A β-sheet face is an awkward thing to grip: greasy, polar and charged side chains lie close together, and a partner must compensate for any water it strips from them. The target here, a CHRD domain-containing protein from Deinococcus, presents such a face to a 78-residue, two-helix minibinder. All structures and outcomes below are computed, and none is measured.

Target sequence: MKRLLILAAALGSVSFASDMMMGKMSVMTVPLMGMGQMMGSAVVVAWPSGEHEVFVHVEGLTPGSGLYANHIHFNETNDAMCSMQNGNKIIGLNNLMADDKGMATAYTKLPASVKFMMTPMYLNIHANTPDAVGPSIICGDF

Starting binder, the first lead: MARSRAERRRRASRRSRELYREVQREIDRRFREAIEALRLAEENPDAPDELLERAVELLIELREFYHENVIRPAERRR

This is the structural model for those sequences.
Amino acid sequence: MKRLLILAAALGSVSFASDMMMGKMSVMTVPLMGMGQMMGSAVVVAWPSGEHEVFVHVEGLTPGSGLYANHIHFNETNDAMCSMQNGNKIIGLNNLMADDKGMATAYTKLPASVKFMMTPMYLNIHANTPDAVGPSIICGDF
Amino acid sequence: MARSRAERRRRASRRSRELYREVQREIDRRFREAIEALRLAEENPDAPDELLERAVELLIELREFYHENVIRPAERRR
Repeated sequence: MKRLLILAAALGSVSFASDMMMGKMSVMTVPLMGMGQMMGSAVVVAWPSGEHEVFVHVEGLTPGSGLYANHIHFNETNDAMCSMQNGNKIIGLNNLMADDKGMATAYTKLPASVKFMMTPMYLNIHANTPDAVGPSIICGDF
Repeated sequence: MARSRAERRRRASRRSRELYREVQREIDRRFREAIEALRLAEENPDAPDELLERAVELLIELREFYHENVIRPAERRR
């Protein structure tokens, strides 16, 4: 049952799909959790065109701390999950910028040429490190 | 009232930073509103597509606000 709308938090991380099939858009939400006060939500809108729009919102970051990379991760063995951090393939998303309250929101439009998979995936935010993508600090399973 | 060029630049810079903060706060508020609408739609399984359409409308408005206030200004420099 994947209606157009089901929130993972309310259903204990139940996977969502709409009927989408056919010319209707669908919406998914992904709760994001990190250590301490770090948390957030992502919303994915899937359009009949094959395009996806991804909104990512987090809070509990270090105020004013700059840019954070974030990605959707998957793998070919269909077992990617936050607890394993085993998604060696990525869909890149626009960076988050932590504001003076430690909050950030970013929006990414993914063209239809980027295939949004129906396999296990997770979305994570990486630690802000100067010259490399740091370890995952906030993560959520689709 | 006549003001120096340096003072006008400082006022413009302060206004620019305040606008940036206001844009970020509005994005956060709109996102939270969209999430709440999604929660309400899920909590009302007998509700017609209207609740979902409301949530989608909020997401579209958020995307448009983000484009006008974050993306477009960044693209508009020189």

Problem. Binder Phe31, in helix 1, rests against target Ser41, Val43, Phe55 and His57. Can you assess whether F31V makes a better or a worse predicted binder?

Solution. A far worse one in the prediction, and the starting design stays. The variant cannot be placed reliably, probably because valine is too small to cover this patch.

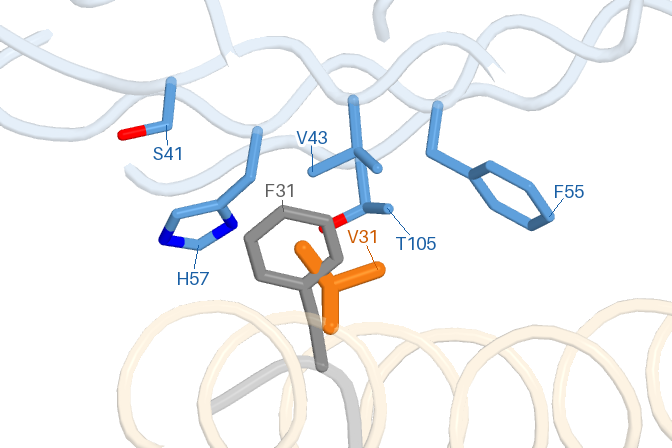
F31V near target Val43, Phe55 and His57, with the old side chain gray, the new one orange and target residues blue. The close-ups each come from a single predicted structure, whose polar contacts are dashed; the text follows the consensus of the predictions, so the two can differ.

Problem. Binder Asp28, in helix 1, touches target His57 and Met103, hydrogen-bonds to Thr105 and lies near Asp99. If you tried D28N, what computed outcome would you anticipate?

Solution. A large predicted improvement, and this variant becomes the current lead. Asn28 keeps those contacts, reaches target Ala104, and adds hydrogen bonds to Asp99 and the backbone of Met103 and Thr105. The neutral amide likely turns charge repulsion into attraction. Nearby, binder Arg25 replaces Arg21 in a salt bridge with target Asp100.

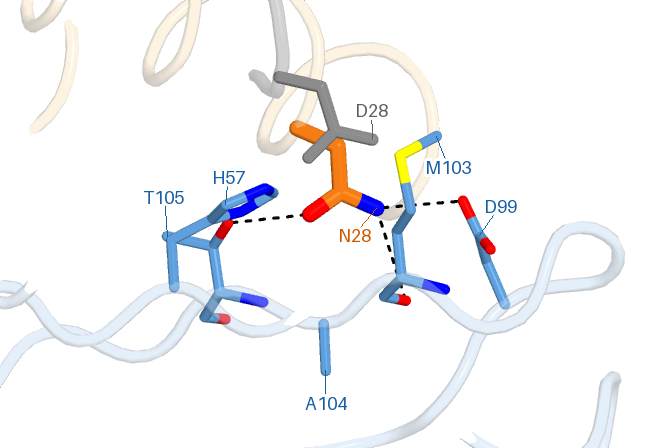
D28N with target His57, Asp99, Met103, Ala104 and Thr105.

Problem. Binder Phe31 now touches target Thr105 as well. Does F31W reduce predicted affinity?

Solution. No, modelled affinity seems steady, and the current lead keeps phenylalanine. Tryptophan meets the same target residues, although binder Asn28 loses some contacts. A large aromatic ring of either kind appears to supply what valine cannot.

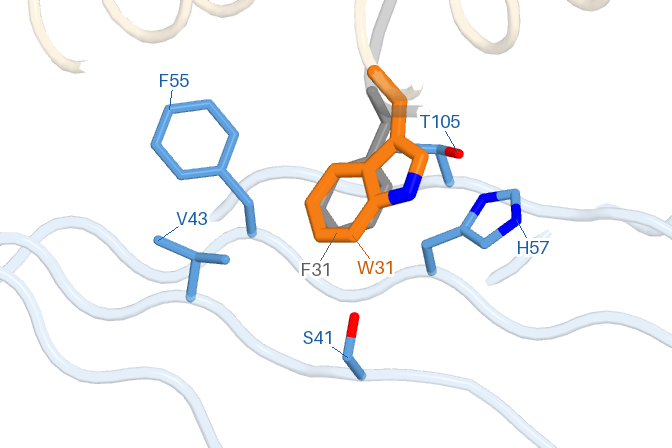
F31W with target Ser41, Val43, Phe55, His57 and Thr105.

Problem. Binder Arg39, in helix 1, has no lasting contact with the target. Is predicted binding preserved, improved or reduced following R39Y?

Solution. It is predicted to be preserved, and the change is not kept. Tyr39 hydrogen-bonds to target Ser41, and the binder gains contacts elsewhere with target Val14, Phe16 and Met21. These may be too peripheral to matter, since an exposed hydrogen bond largely replaces one to water.

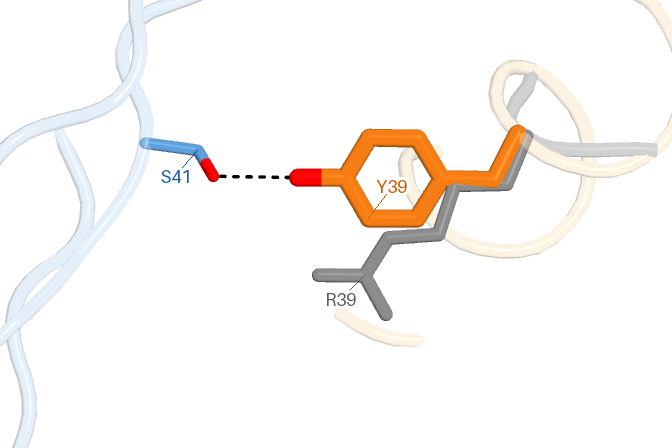
R39Y beside target Ser41.

Problem. Binder Leu62, in helix 2, leans on target Phe55. Would you judge that L62A gives a better or a worse modelled binder?

Solution. A worse one, as modelled, so leucine stays. Alanine no longer reaches the target, the binder shifts, and its Phe31 loses target Val43 and His57. Leucine probably helps seat both helices.

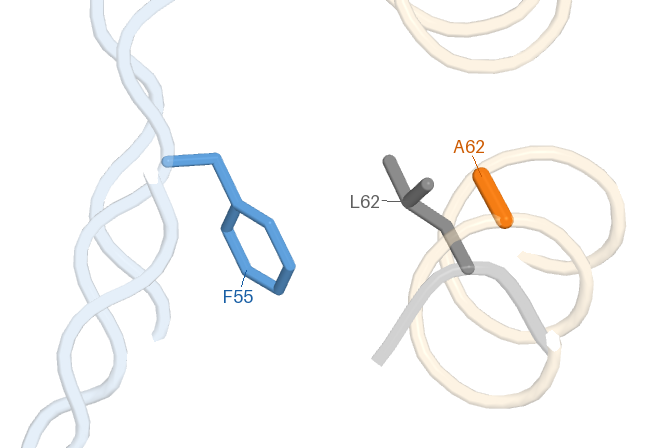
L62A beside target Phe55.

Problem. Binder Asn28 hydrogen-bonds to target Asp99, Met103 and Thr105. In binder helix 2, Asp49 has no steady partner, Arg63 touches target Glu53, Phe55 and Tyr107, and Tyr66 meets target Ala106 and Tyr107. What prediction would you anticipate for N28M/D49K/R63V/Y66T?

Solution. A steep decline in predicted binding, and the current lead stands. No dependable bound arrangement emerges. Removing an amide, a salt bridge and a ring together is plausibly too much, but no single change can be blamed.

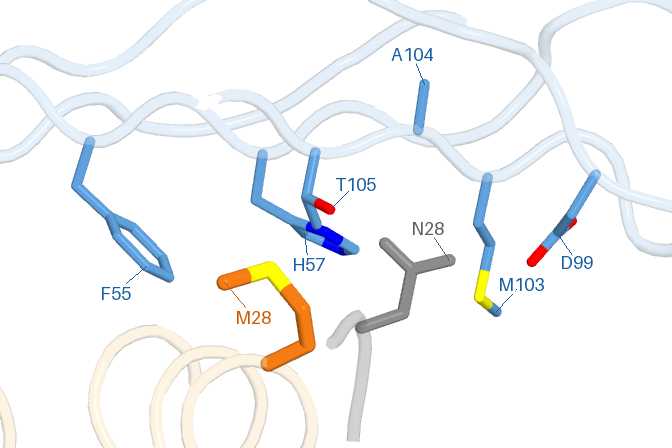
N28M with target His57, Asp99, Met103 and Thr105.

Problem. Binder Glu42, in helix 1, touches target Leu7 and hydrogen-bonds to Thr29. Does E42L reduce computed affinity?

Solution. No, computed affinity seems about level, and the change is set aside. Leu42 only grazes target Thr29, while binder Arg32 gains contact with target Met103. The lost hydrogen bond appears dispensable.

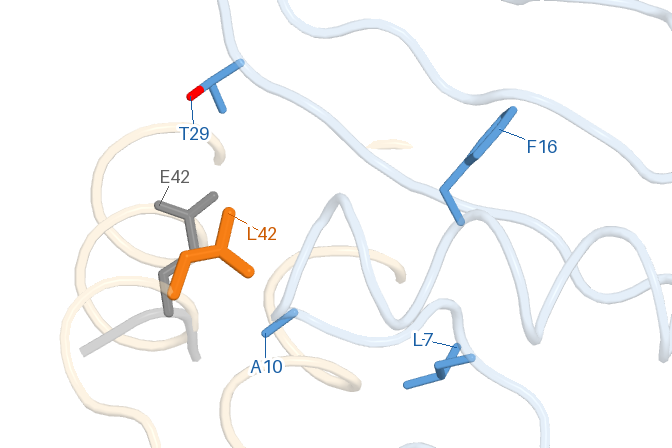
E42L with target Leu7, Ala10, Phe16 and Thr29.

Problem. Binder Tyr66 lies against target Ala106 and Tyr107. Is modelled binding preserved, improved or reduced following Y66S?

Solution. Sharply reduced in the model, so tyrosine stays. Serine makes no lasting contact, and binder Tyr20 loses target Met97. Since serine also carries a hydroxyl, the ring's reach and surface are probably what count.

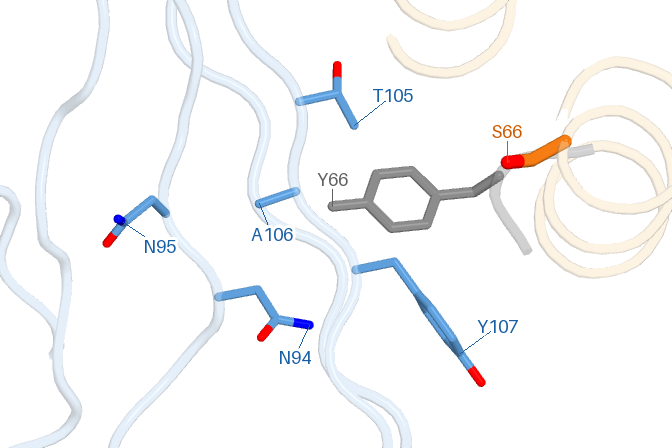
Y66S with target Asn94, Ala106 and Tyr107.

Problem. Return to binder Leu62, against target Phe55. Can you assess whether L62R makes a better or a worse predicted binder?

Solution. A much worse predicted binder, which is dropped. Arg62 finds no steady partner, the pose moves, and binder Asn28 and Phe31 both lose target His57. A charged group likely resists giving up water beside the phenyl ring, costing more than alanine's simple gap.

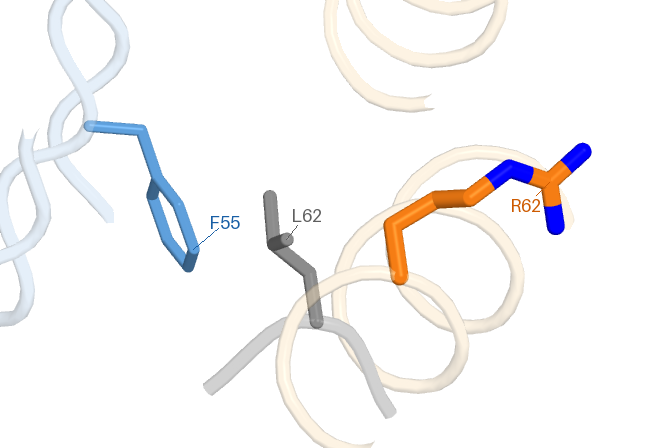
L62R beside target Phe55.

Problem. Binder Leu38, in helix 1, nestles against target Val27 and Val43. If you tried L38N, what modelled outcome would you anticipate?

Solution. A large predicted decline, leaving the current lead in place. The binder repositions, and its Asn38 merely brushes target Leu5. A polar amide is presumably a poor partner for valine side chains, which offer no hydrogen bonds.

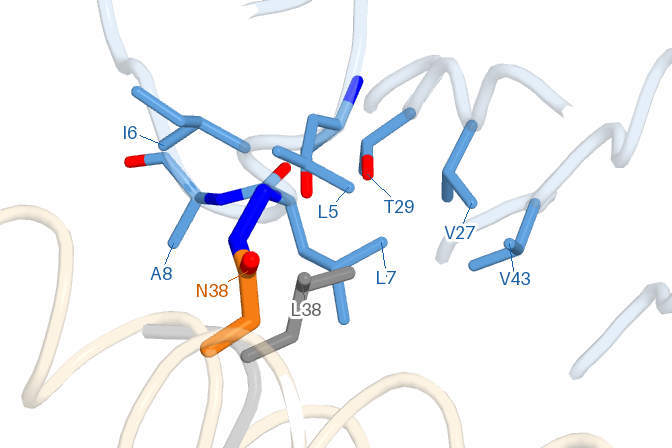
L38N with target Leu5, Val27, Thr29 and Val43.

Problem. Binder Asn28 touches target His57 and Ala104 and hydrogen-bonds to Asp99, Met103 and Thr105. Does N28R reduce predicted affinity?

Solution. Yes, predicted affinity seems to fall greatly, and asparagine stays. Arg28 forms a salt bridge with target Asp99 and still touches His57 and Met103, but the hydrogen bonds to the strand vanish. The pose shifts, and binder Arg25 loses target Asp100. A compact, well-placed amide apparently matters more than opposite charge.

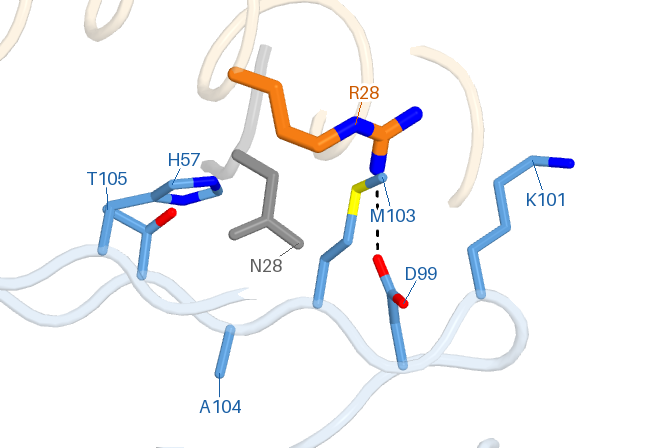
N28R with target His57, Asp99, Met103 and Thr105.

Problem. Binder Arg63 forms a salt bridge with target Glu53 and lies along Phe55 and Tyr107. Is computed binding preserved, improved or reduced following R63Y?

Solution. Computed binding is greatly reduced, so arginine is retained. In an altered pose, Tyr63 meets target Ala106 and Tyr107, and binder Leu62 loses target Phe55. Arginine probably fits because it offers both a long stem for the rings and a charge for the carboxylate.

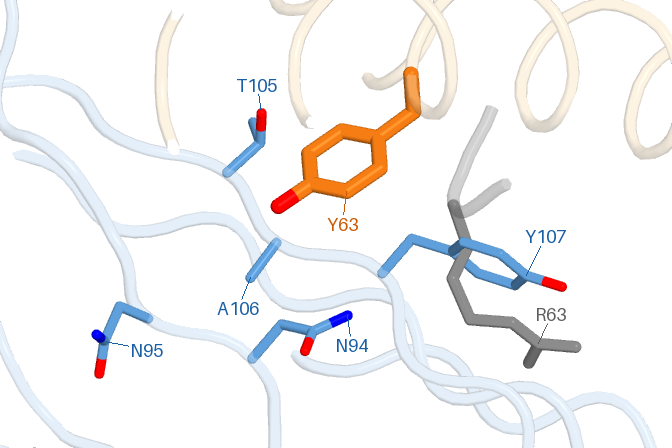
R63Y near target Ala106 and Tyr107, with the old binder laid onto the new pose.

Problem. Binder Ile27 touches target Thr105, Phe31 covers the patch around target Phe55, and Glu42 meets target Leu7 and Thr29. Binder Pro48, in helix 2, has no regular contact. What prediction would you anticipate for I27H/F31H/E42Y/P48D?

Solution. A severe decline in predicted binding, and nothing is carried forward. The variant has no trustworthy placement. Polar histidine may serve poorly at position 31, but the changes cannot be separated.

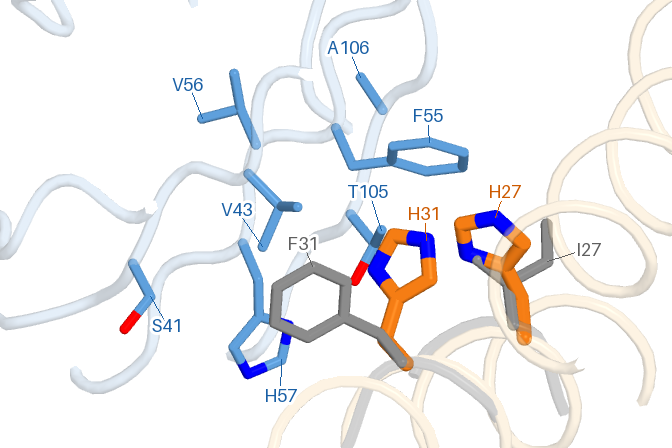
F31H and I27H near target Phe55, His57 and Thr105, with the variant laid onto the earlier design's pose.

Problem. In binder helix 1, Gln24 touches target Met97, while Glu7, Arg9 and Glu36 make no lasting target contact. Does E7L/R9I/Q24M/E36R reduce modelled affinity?

Solution. No, modelled affinity seems to increase, and this variant becomes the current lead. Met24 only skims target Met97 and Asp99, and the other new residues remain without steady partners. The contacts do not explain the gain, and no one change can take the credit.

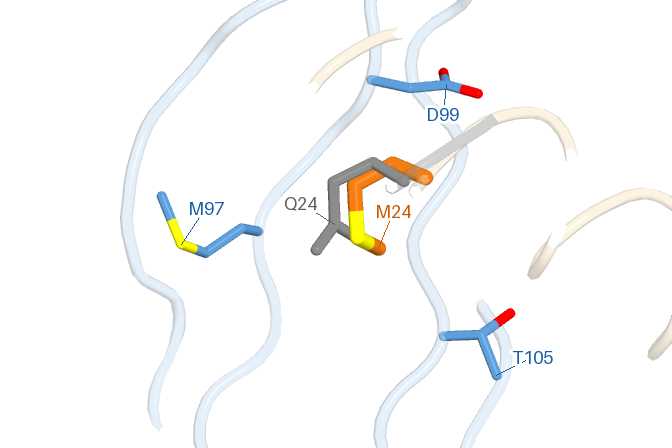
Q24M with target Met97, Asp99 and Thr105.

Problem. Binder Arg25, in helix 1, pairs its charge with target Asp100. Is predicted binding preserved, improved or reduced following R25H?

Solution. Preserved in the prediction, and the current lead is unchanged. His25 touches target Asp99 and hydrogen-bonds to Asp100, while binder Asn28 and Glu42 lose some hydrogen bonding. The acidic loop seems to accept a polar partner in place of a salt bridge.

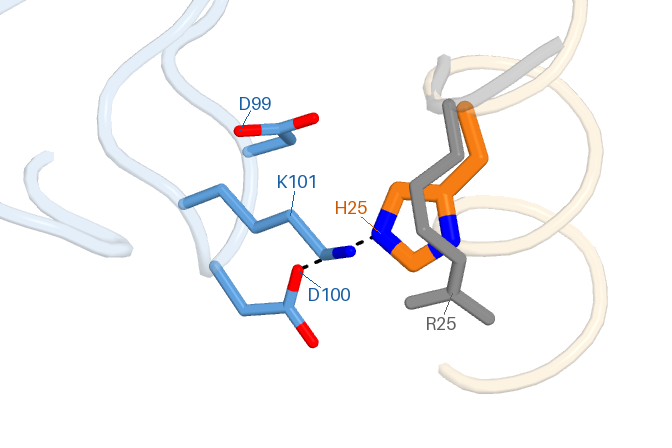
R25H near target Asp99, Asp100 and Lys101, with the old binder laid onto the new pose.

Problem. Binder Leu62 still sits against target Phe55. Would you judge that L62Q gives a better or a worse computed binder?

Solution. A far worse one, as computed, and leucine remains. Gln62 holds no steady contact, the binder moves, and its Phe31 loses target Ser41. Glutamine is neutral and close to leucine in size, so polarity is the likely problem it shares with arginine.

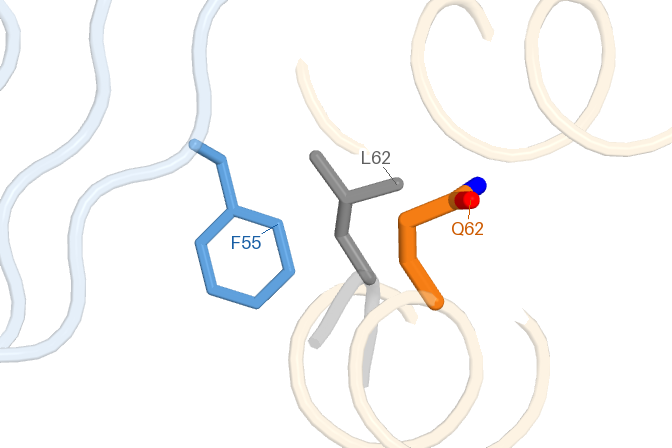
L62Q beside target Phe55.

The best design overall carries E7L/R9I/Q24M/D28N/E36R. It is predicted to bind far better than the start, with a confidently modelled interface.

Final sequence: MARSRALRIRRASRRSRELYREVMREINRRFREAIRALRLAEENPDAPDELLERAVELLIELREFYHENVIRPAERRR

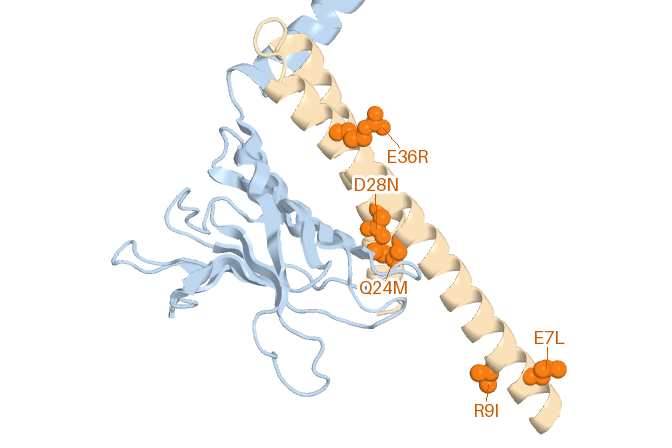
The final complex, with the target pale blue, the binder pale orange and side chains that differ from the start as orange spheres.

Against this target, the predictions favor a hydrophobic core with well-fitted polar groups at its edge. On the binder, that means phenylalanine or tryptophan at 31, leucine at 38 for target Val27 and Val43, leucine at 62 for target Phe55, and a ring at 66 for target Ala106 and Tyr107. They favor asparagine at 28, bonding to target Asp99 and the neighboring strand, and arginine at 63, facing target Glu53.

Binder positions 25, 39 and 42 tolerate the single changes tried, and E7L/R9I/Q24M/E36R is supported only as a set. The predictions disfavor small side chains at 31, 62 or 66, polar ones at 38 or 62, either charge at 28, and tyrosine at 63.